The target was a barstar family protein from Quatrionicoccus australiensis.

Target sequence: MPQHAPKKSLASGLFHFLPVDRPGIEKIARQHGSRLLAVDLGHAGSRELVLHTLGQALAFPDWYGANFDALHDCLADEEWRGKCGSIVLISGLTTLRKTDPDAYTTLLEVLSSAAHIADAKHPLWLLLDAPAPGASPLPVA

Starting minibinder sequence: SYEEKKEFFEKLKDKNGKEYYKYKKEAFRKVRSLKSKEERIEFMAILRAILDELNKKNPKYARGWR

All structures and binding effects described here were predicted from computer models of the interface, not measured.

## Mutant 1

The mutation p.Arg40Asn was predicted to be deleterious, so the starting design remained the template. Binder Arg40, in helix 3, had formed a salt bridge with target Asp62, whereas the mutant could not be placed reliably on the target. The short, neutral asparagine probably lacked the reach to engage this target loop.

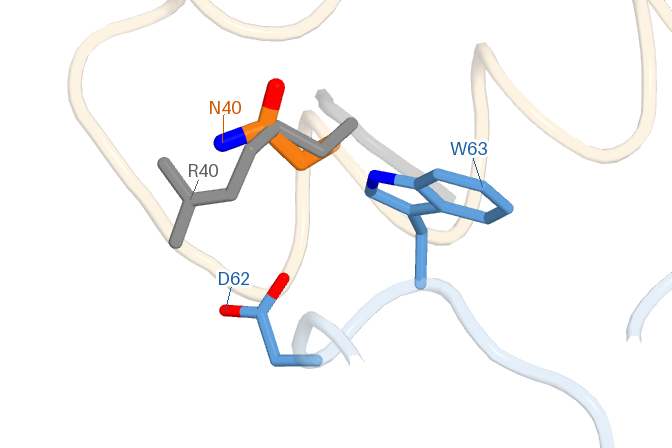
The p.Arg40Asn mutant laid onto the template's pose near target Asp62 and Trp63, with the old side chain gray, the new one orange and target residues blue. In every panel, a dashed line is a polar contact in that particular model; a bond that most other predictions lack is treated as absent in the text.

## Mutant 2

With p.Ile46Lys the modelled interface improved, and this mutant became the template. Neither side chain at this helix 3 position made lasting contact with the target. Elsewhere, binder Phe28 began to pack against target Ala76, and binder Ile41 against target Trp63, so any benefit was presumably indirect.

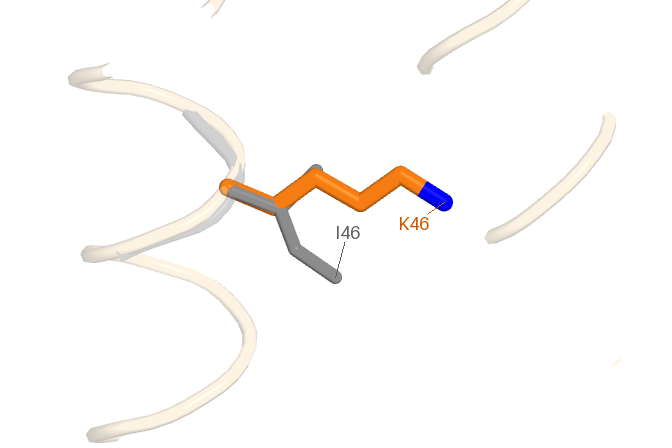
The p.Ile46Lys site, with no target residue near enough to draw.

## Mutant 3

Together, p.Lys24Ile, p.Lys30Ile and p.Arg48Tyr gave a large predicted gain and were all carried forward. In helix 2, binder Ile24 still packed on target Asp73 but lacked the lysine's salt bridge, while position 30 stayed out of contact. In helix 3, binder Tyr48 replaced the arginine's salt bridges to target Asp69 and Asp73 with packing on both residues and on Ala70, plus a hydrogen bond to Asp73.

Binder Phe28 gained contact with target Trp63 and Cys74 while leaving Ala76, and binder Tyr21 reached target His72. Binder Lys25 and Arg40 lost packing on target Glu78 and Trp63, respectively. Close packing may have suited this acidic helix better than flexible charged side chains, but no single mutation could be credited.

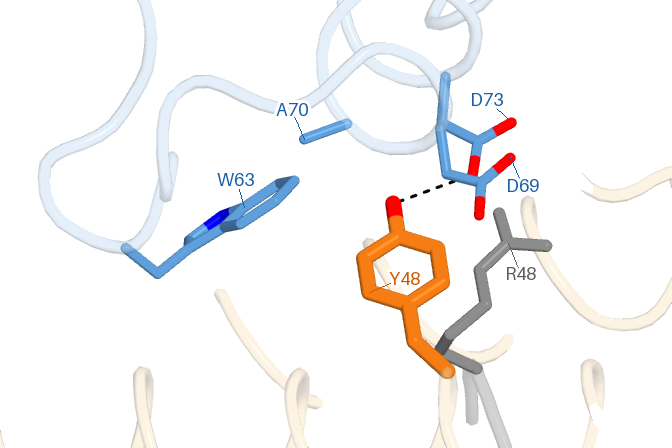
The p.Arg48Tyr mutation beside target Trp63, Asp69, Ala70 and Asp73.

## Mutant 4

The predicted effect of p.Gly64Pro was positive, and it entered the template. In the binder's C-terminal loop, the glycine had made no stable contact, and the proline only grazed target Glu109. However, binder Trp65 gained a hydrogen bond and Arg66 a salt bridge to target Asp69, while binder Tyr21 left target His72. Proline restricts the backbone and may have held its neighbours in a useful conformation.

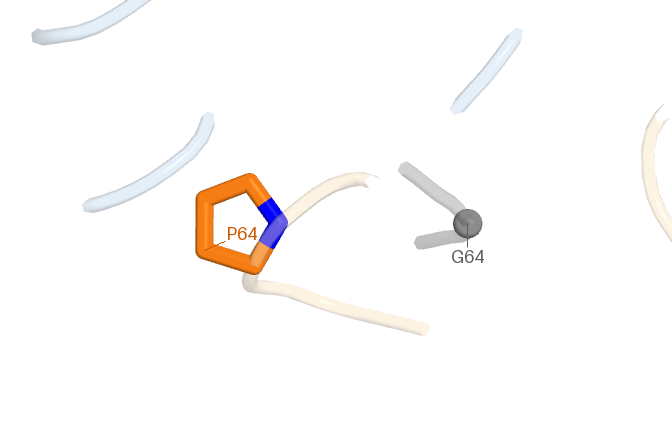
The p.Gly64Pro site with the old binder laid onto the new pose and no target residue within drawing range.

## Mutant 5

Introducing p.Arg63Tyr was expected to reduce affinity sharply, and the template was kept. Binder Arg63, in the same loop, had by now formed salt bridges with target Asp69 and Asp73. With tyrosine there was no credible bound arrangement, suggesting that the loop relied on a positive charge facing these carboxylates.

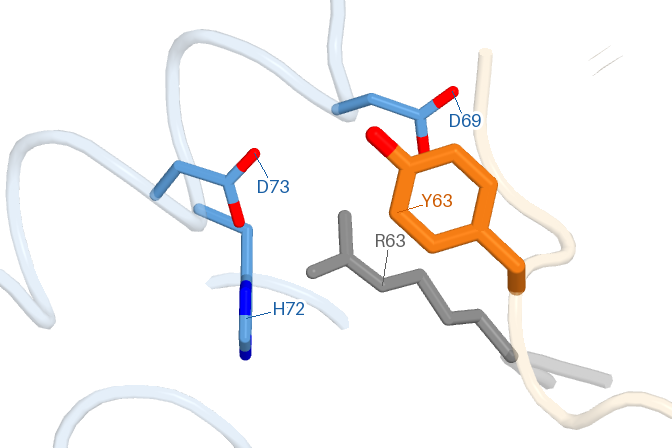
The p.Arg63Tyr mutation near target Asp69, His72 and Asp73.

## Mutant 6

Combining p.Arg32Lys, p.Arg40Asn and p.Arg63Tyr produced a large predicted loss, and none was retained. In the template, binder Arg32 in helix 2 paired with target Asp77 and packed on Glu79. Binder Arg40 engaged target Asp62 and Trp63, and binder Arg63 bridged target Asp69 and Asp73. The mutant's placement was uncertain. The mutations at 40 and 63 had each been unfavorable alone, so this revealed little about Lys32.

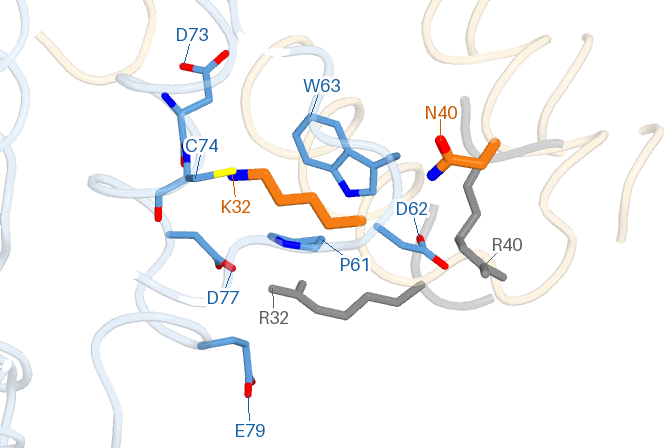
The p.Arg32Lys and p.Arg40Asn mutations laid onto the template's pose near target Asp62, Trp63, Asp77 and Glu79.

## Mutant 7

The modelled interface deteriorated severely with p.Phe28Asp, which was discarded. From helix 2, binder Phe28 had packed on target Trp63, Asp73, Cys74 and Asp77, but the mutant found no convincing position. A carboxylate placed between the target's aspartates would probably be repelled.

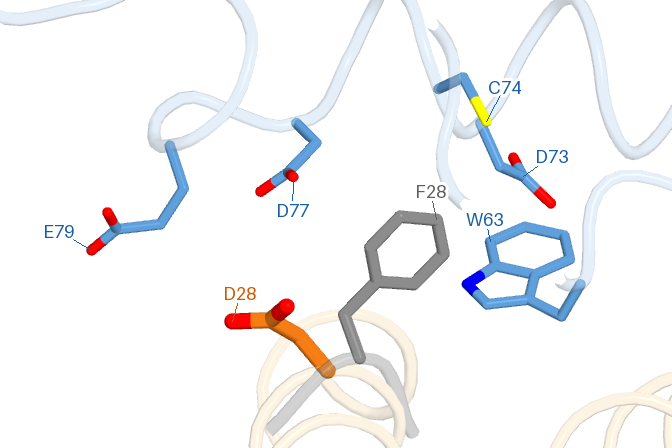
The p.Phe28Asp mutant laid onto the template's pose among target Trp63, Asp73, Cys74 and Asp77.

## Mutant 8

The combination of p.Val31Ala, p.Arg40Gln and p.Met44Val was predicted to be neutral and left the template unchanged. All three binder positions still packed on target Trp63, although Gln40 lacked the salt bridge to target Asp62. Binder Arg32 gained contact with that tryptophan as Ile41 lost it, and binder Tyr48 left target Ala70. The Asp62 salt bridge therefore seemed dispensable in this setting. Glutamine, being longer than asparagine, may have preserved enough packing.

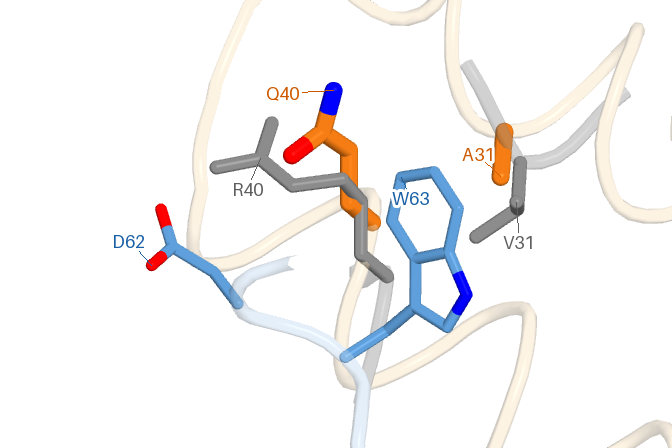
The p.Arg40Gln and p.Val31Ala mutations beside target Asp62 and Trp63.

## Mutant 9

A large loss was predicted for p.Lys25Thr, p.Arg32Leu and p.Tyr48Asn together, and the template stood. No dependable complex emerged. Binder Lys25 had only brushed target Glu78, but binder Arg32 had supplied the salt bridge to target Asp77, and binder Tyr48 had covered target Asp69, Ala70 and Asp73. Losing that charge, the ring or both could have been responsible.

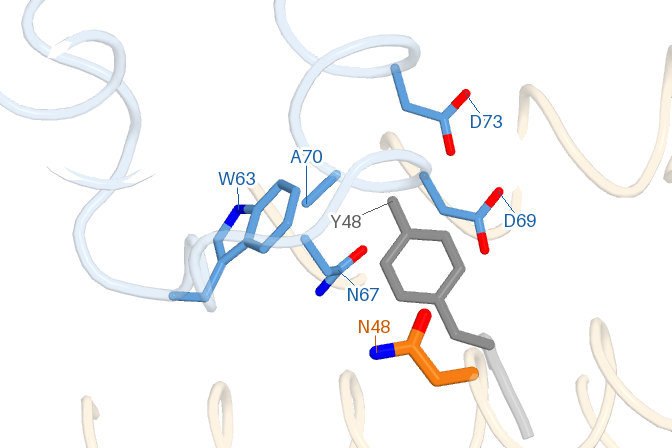
The p.Tyr48Asn mutation laid onto the template's pose near target Asp69, Ala70 and Asp73.

## Mutant 10

The mutations p.Lys15Ala, p.Arg32Lys and p.Leu51Phe left predicted affinity essentially unchanged and were not adopted. Binder positions 15, in a loop, and 51, in helix 3, had no persistent target contact before or after. Binder Lys32 kept the salt bridge to target Asp77 and formed another with Glu79, suggesting that either basic residue could serve there.

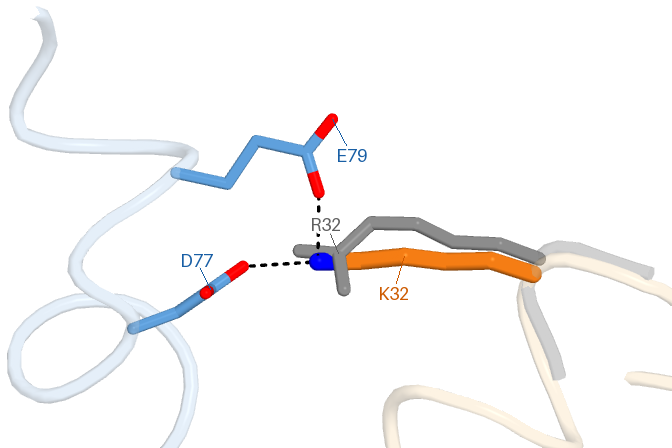
The p.Arg32Lys mutation facing target Asp77 and Glu79.

## Mutant 11

For p.Phe28Gln the predicted effect was negligible, so phenylalanine stayed. Binder Gln28 gave up the ring's packing on target Trp63 and Cys74, but still packed on Asp77 and hydrogen-bonded to the backbone of Asp73. Binder Tyr48 also reached target Trp63. A ring was apparently optional at 28, which pointed to charge or short length as the problem with aspartate.

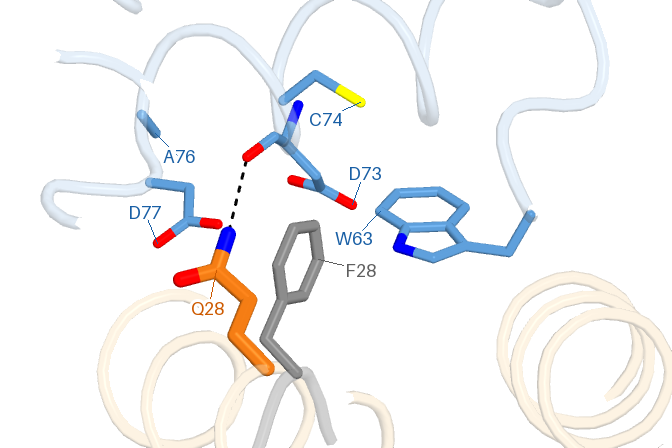
The p.Phe28Gln mutation among target Trp63, Asp73, Cys74 and Asp77.

## Mutant 12

With p.Ile24Val, p.Arg32Lys and p.Lys37Arg, the modelled interface held about level and the template was retained. Binder Val24 packed on target Asp73 as isoleucine had, and binder Lys32 again paired with target Asp77 and Glu79. In helix 3, binder Arg37 kept the lysine's packing on target Asp62 and added a hydrogen bond to its backbone. Each substitution preserved the side chain's character, which probably explained the tolerance.

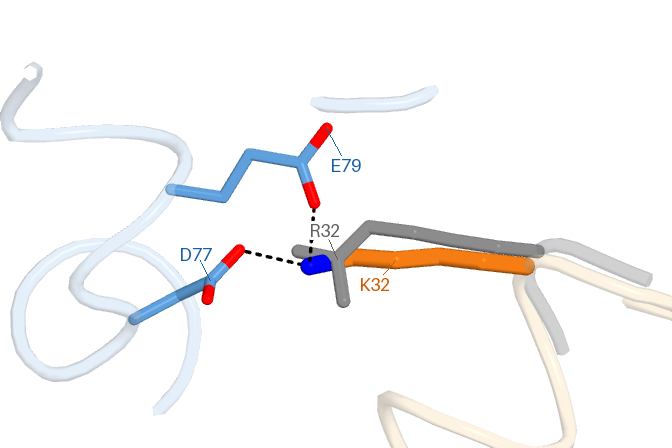
The p.Arg32Lys mutation alongside target Asp77 and Glu79.

## Mutant 13

On its own, p.Arg32Met was predicted to be strongly deleterious and was rejected. Binder Met32 lost the arginine's salt bridge to target Asp77 and its packing on Glu79, leaving only a faint contact with target Trp63. Binder Phe28 also left target Cys74, and binder Ile41 left target Trp63. Methionine is long but uncharged, so, given the tolerance of lysine, positive charge seemed to be the requirement.

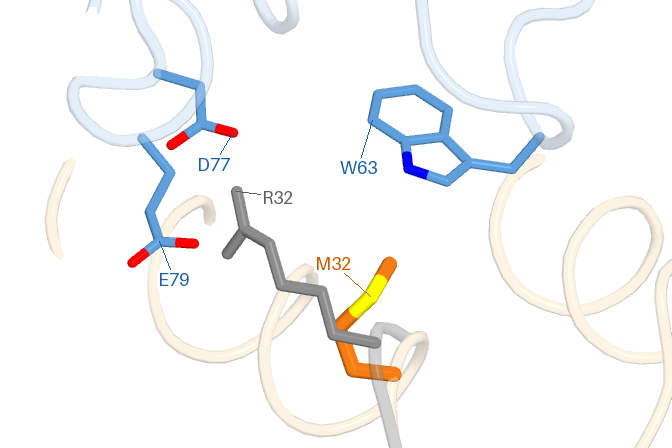
The p.Arg32Met mutation near target Trp63, Asp77 and Glu79.

## Mutant 14

The set p.Ile24Ser, p.Lys25Arg and p.Ile41Ser was expected to reduce affinity and was not carried forward. Binder Arg25 turned a marginal contact with target Glu78 into a salt bridge. However, binder Ser24 no longer packed on target Asp73, and binder Ser41, in helix 3, only skimmed target Asp62 and Trp63, where isoleucine had rested on the tryptophan. Binder Phe28 lost target Trp63 and Cys74 as well. The lost packing may have outweighed the new ion pair.

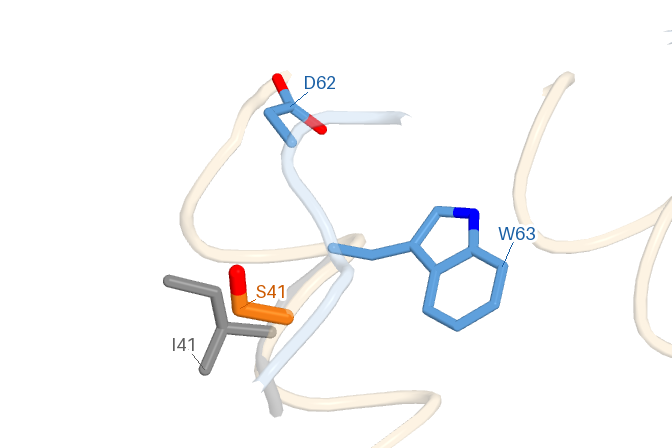
The p.Ile41Ser mutation beside target Asp62 and Trp63.

## Mutant 15

Applied together, p.Lys15Ala, p.Tyr21Glu and p.Val31Ala were expected to enhance affinity, and the mutant became the template. Binder position 15 remained out of contact, and Ala31 packed on target Trp63 as valine had. In helix 2, binder Tyr21 had no stable contact by this stage, whereas Glu21 packed on target Ile117 but lay near the like charge of Asp73. Binder Arg63 gained packing and a hydrogen bond with target His72, binder Arg32 reached target Trp63, and binder Tyr48 left target Ala70.

Both alanine mutations had appeared in neutral combinations, hinting at a role for Glu21, but it was never tested alone. The new contacts may have offset its electrostatic cost.

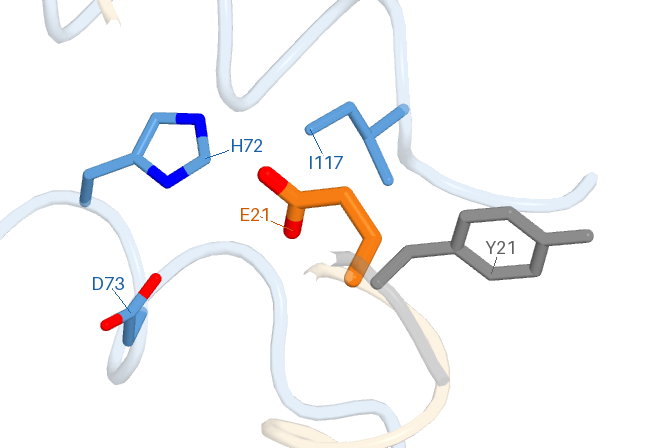
The p.Tyr21Glu mutation near target His72, Asp73 and Ile117.

## Mutant 16

No appreciable change was predicted for p.Leu47Val, and leucine was kept. Neither side chain at this helix 3 position of the binder engaged the target, consistent with tolerance of a smaller hydrophobic residue.

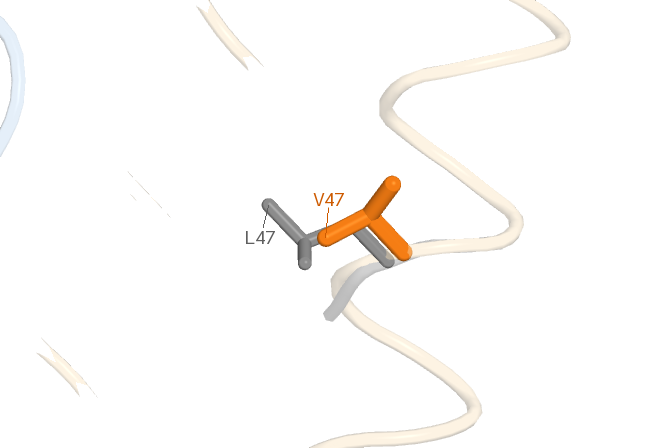
The p.Leu47Val site, with no target residue close enough to show.

## Mutant 17

The predicted effect of p.Lys25Gln, p.Ala31Ile and p.Arg66Gln was strongly negative, and the template stayed. The binder adopted a different pose. Its Gln25 contacted target Gly134 and Ser136 in place of the lysine's salt bridge to Glu78, and its Ile31 lay on target Thr105 and Pro133 instead of Trp63. Binder Gln66 lost the arginine's salt bridge to target Asp69 and found no new partner. Reduced positive charge or crowding at 31 might have displaced the binder, but these causes could not be separated.

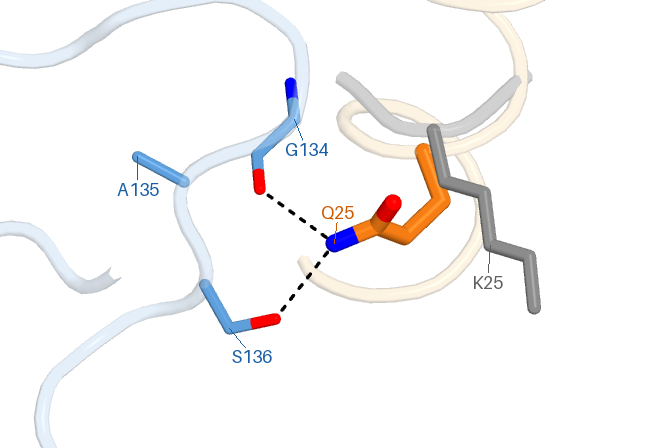
The p.Lys25Gln mutation near target Gly134, Ala135 and Ser136, with the old binder laid onto the new pose.

## Mutant 18

Making p.Leu34Ile was predicted to be neutral, and the template did not change. This binder residue, in the loop between helices 2 and 3, made no sustained target contact as either isomer, so little effect was unsurprising.

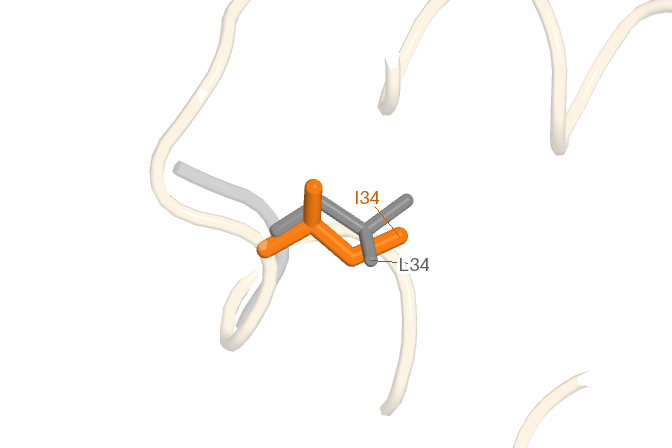
The p.Leu34Ile site, with no target residue in drawing range.

## Mutant 19

With p.Trp65Arg came a large predicted loss, and the mutation was dropped. In the C-terminal loop, binder Trp65 had hydrogen-bonded to target Asp69 and packed on His72, Thr106, Glu109, Val110 and Ser113. Arginine held none of these contacts, and the pose shifted. Binder Arg63 lost target His72, while binder Glu21 moved away from target Asp73. The broad indole probably anchored the loop between target helices in a way that a flexible cation could not.

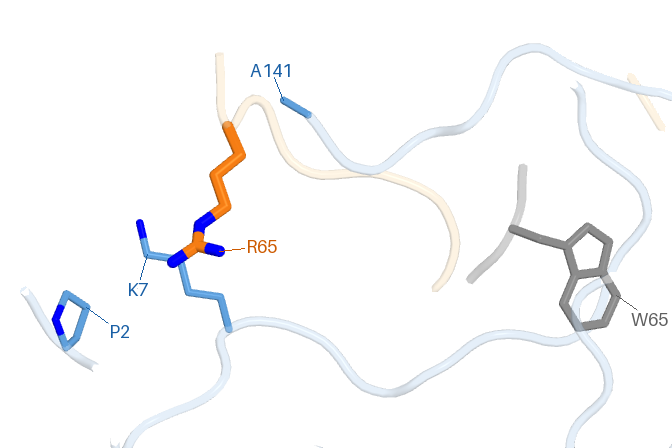
The p.Trp65Arg mutation with the old binder laid onto the new pose, showing target Pro2, Lys7 and Ala141.

## The final design and what the target favors

Mutant 15 was the best design overall, with a confidently modelled interface and a large predicted gain over the start. It carried p.Lys15Ala, p.Tyr21Glu, p.Lys24Ile, p.Lys30Ile, p.Val31Ala, p.Ile46Lys, p.Arg48Tyr and p.Gly64Pro.

Final sequence: SYEEKKEFFEKLKDANGKEYEKYIKEAFRIARSLKSKEERIEFMAKLYAILDELNKKNPKYARPWR

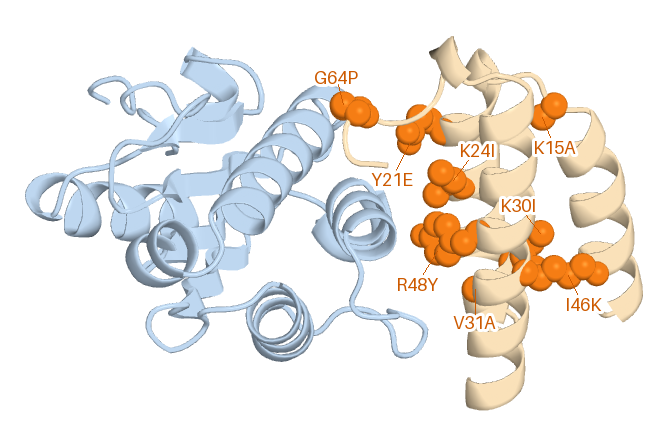
The final complex, with the target pale blue, the binder pale orange and side chains differing from the start as orange spheres.

The predictions favored positive charge at particular places on this acidic surface: arginine or lysine at binder position 32, facing target Asp77 and Glu79, and arginine at binder position 63, facing target Asp69 and Asp73. Binder Lys25 and Arg66 added salt bridges, though their individual value was unresolved. The loop was best served by Trp65 as its apparent anchor, with Pro64 beside it.

Elsewhere the models favored packing. Tyrosine at binder position 48 and isoleucine or valine at 24 covered target Asp73, although both were judged only in combinations. Around target Trp63, the binder accommodated phenylalanine or glutamine at 28, alanine or valine at 31, arginine or glutamine at 40, and methionine or valine at 44, with isoleucine retained at 41.

The predictions argued against removing the charge at binder positions 32 or 63, placing aspartate at 28, shortening 40 to asparagine, or exchanging Trp65 for arginine. Less certainly, they also disfavored trading the packing side chains at 24, 41 and 48 for small polar ones.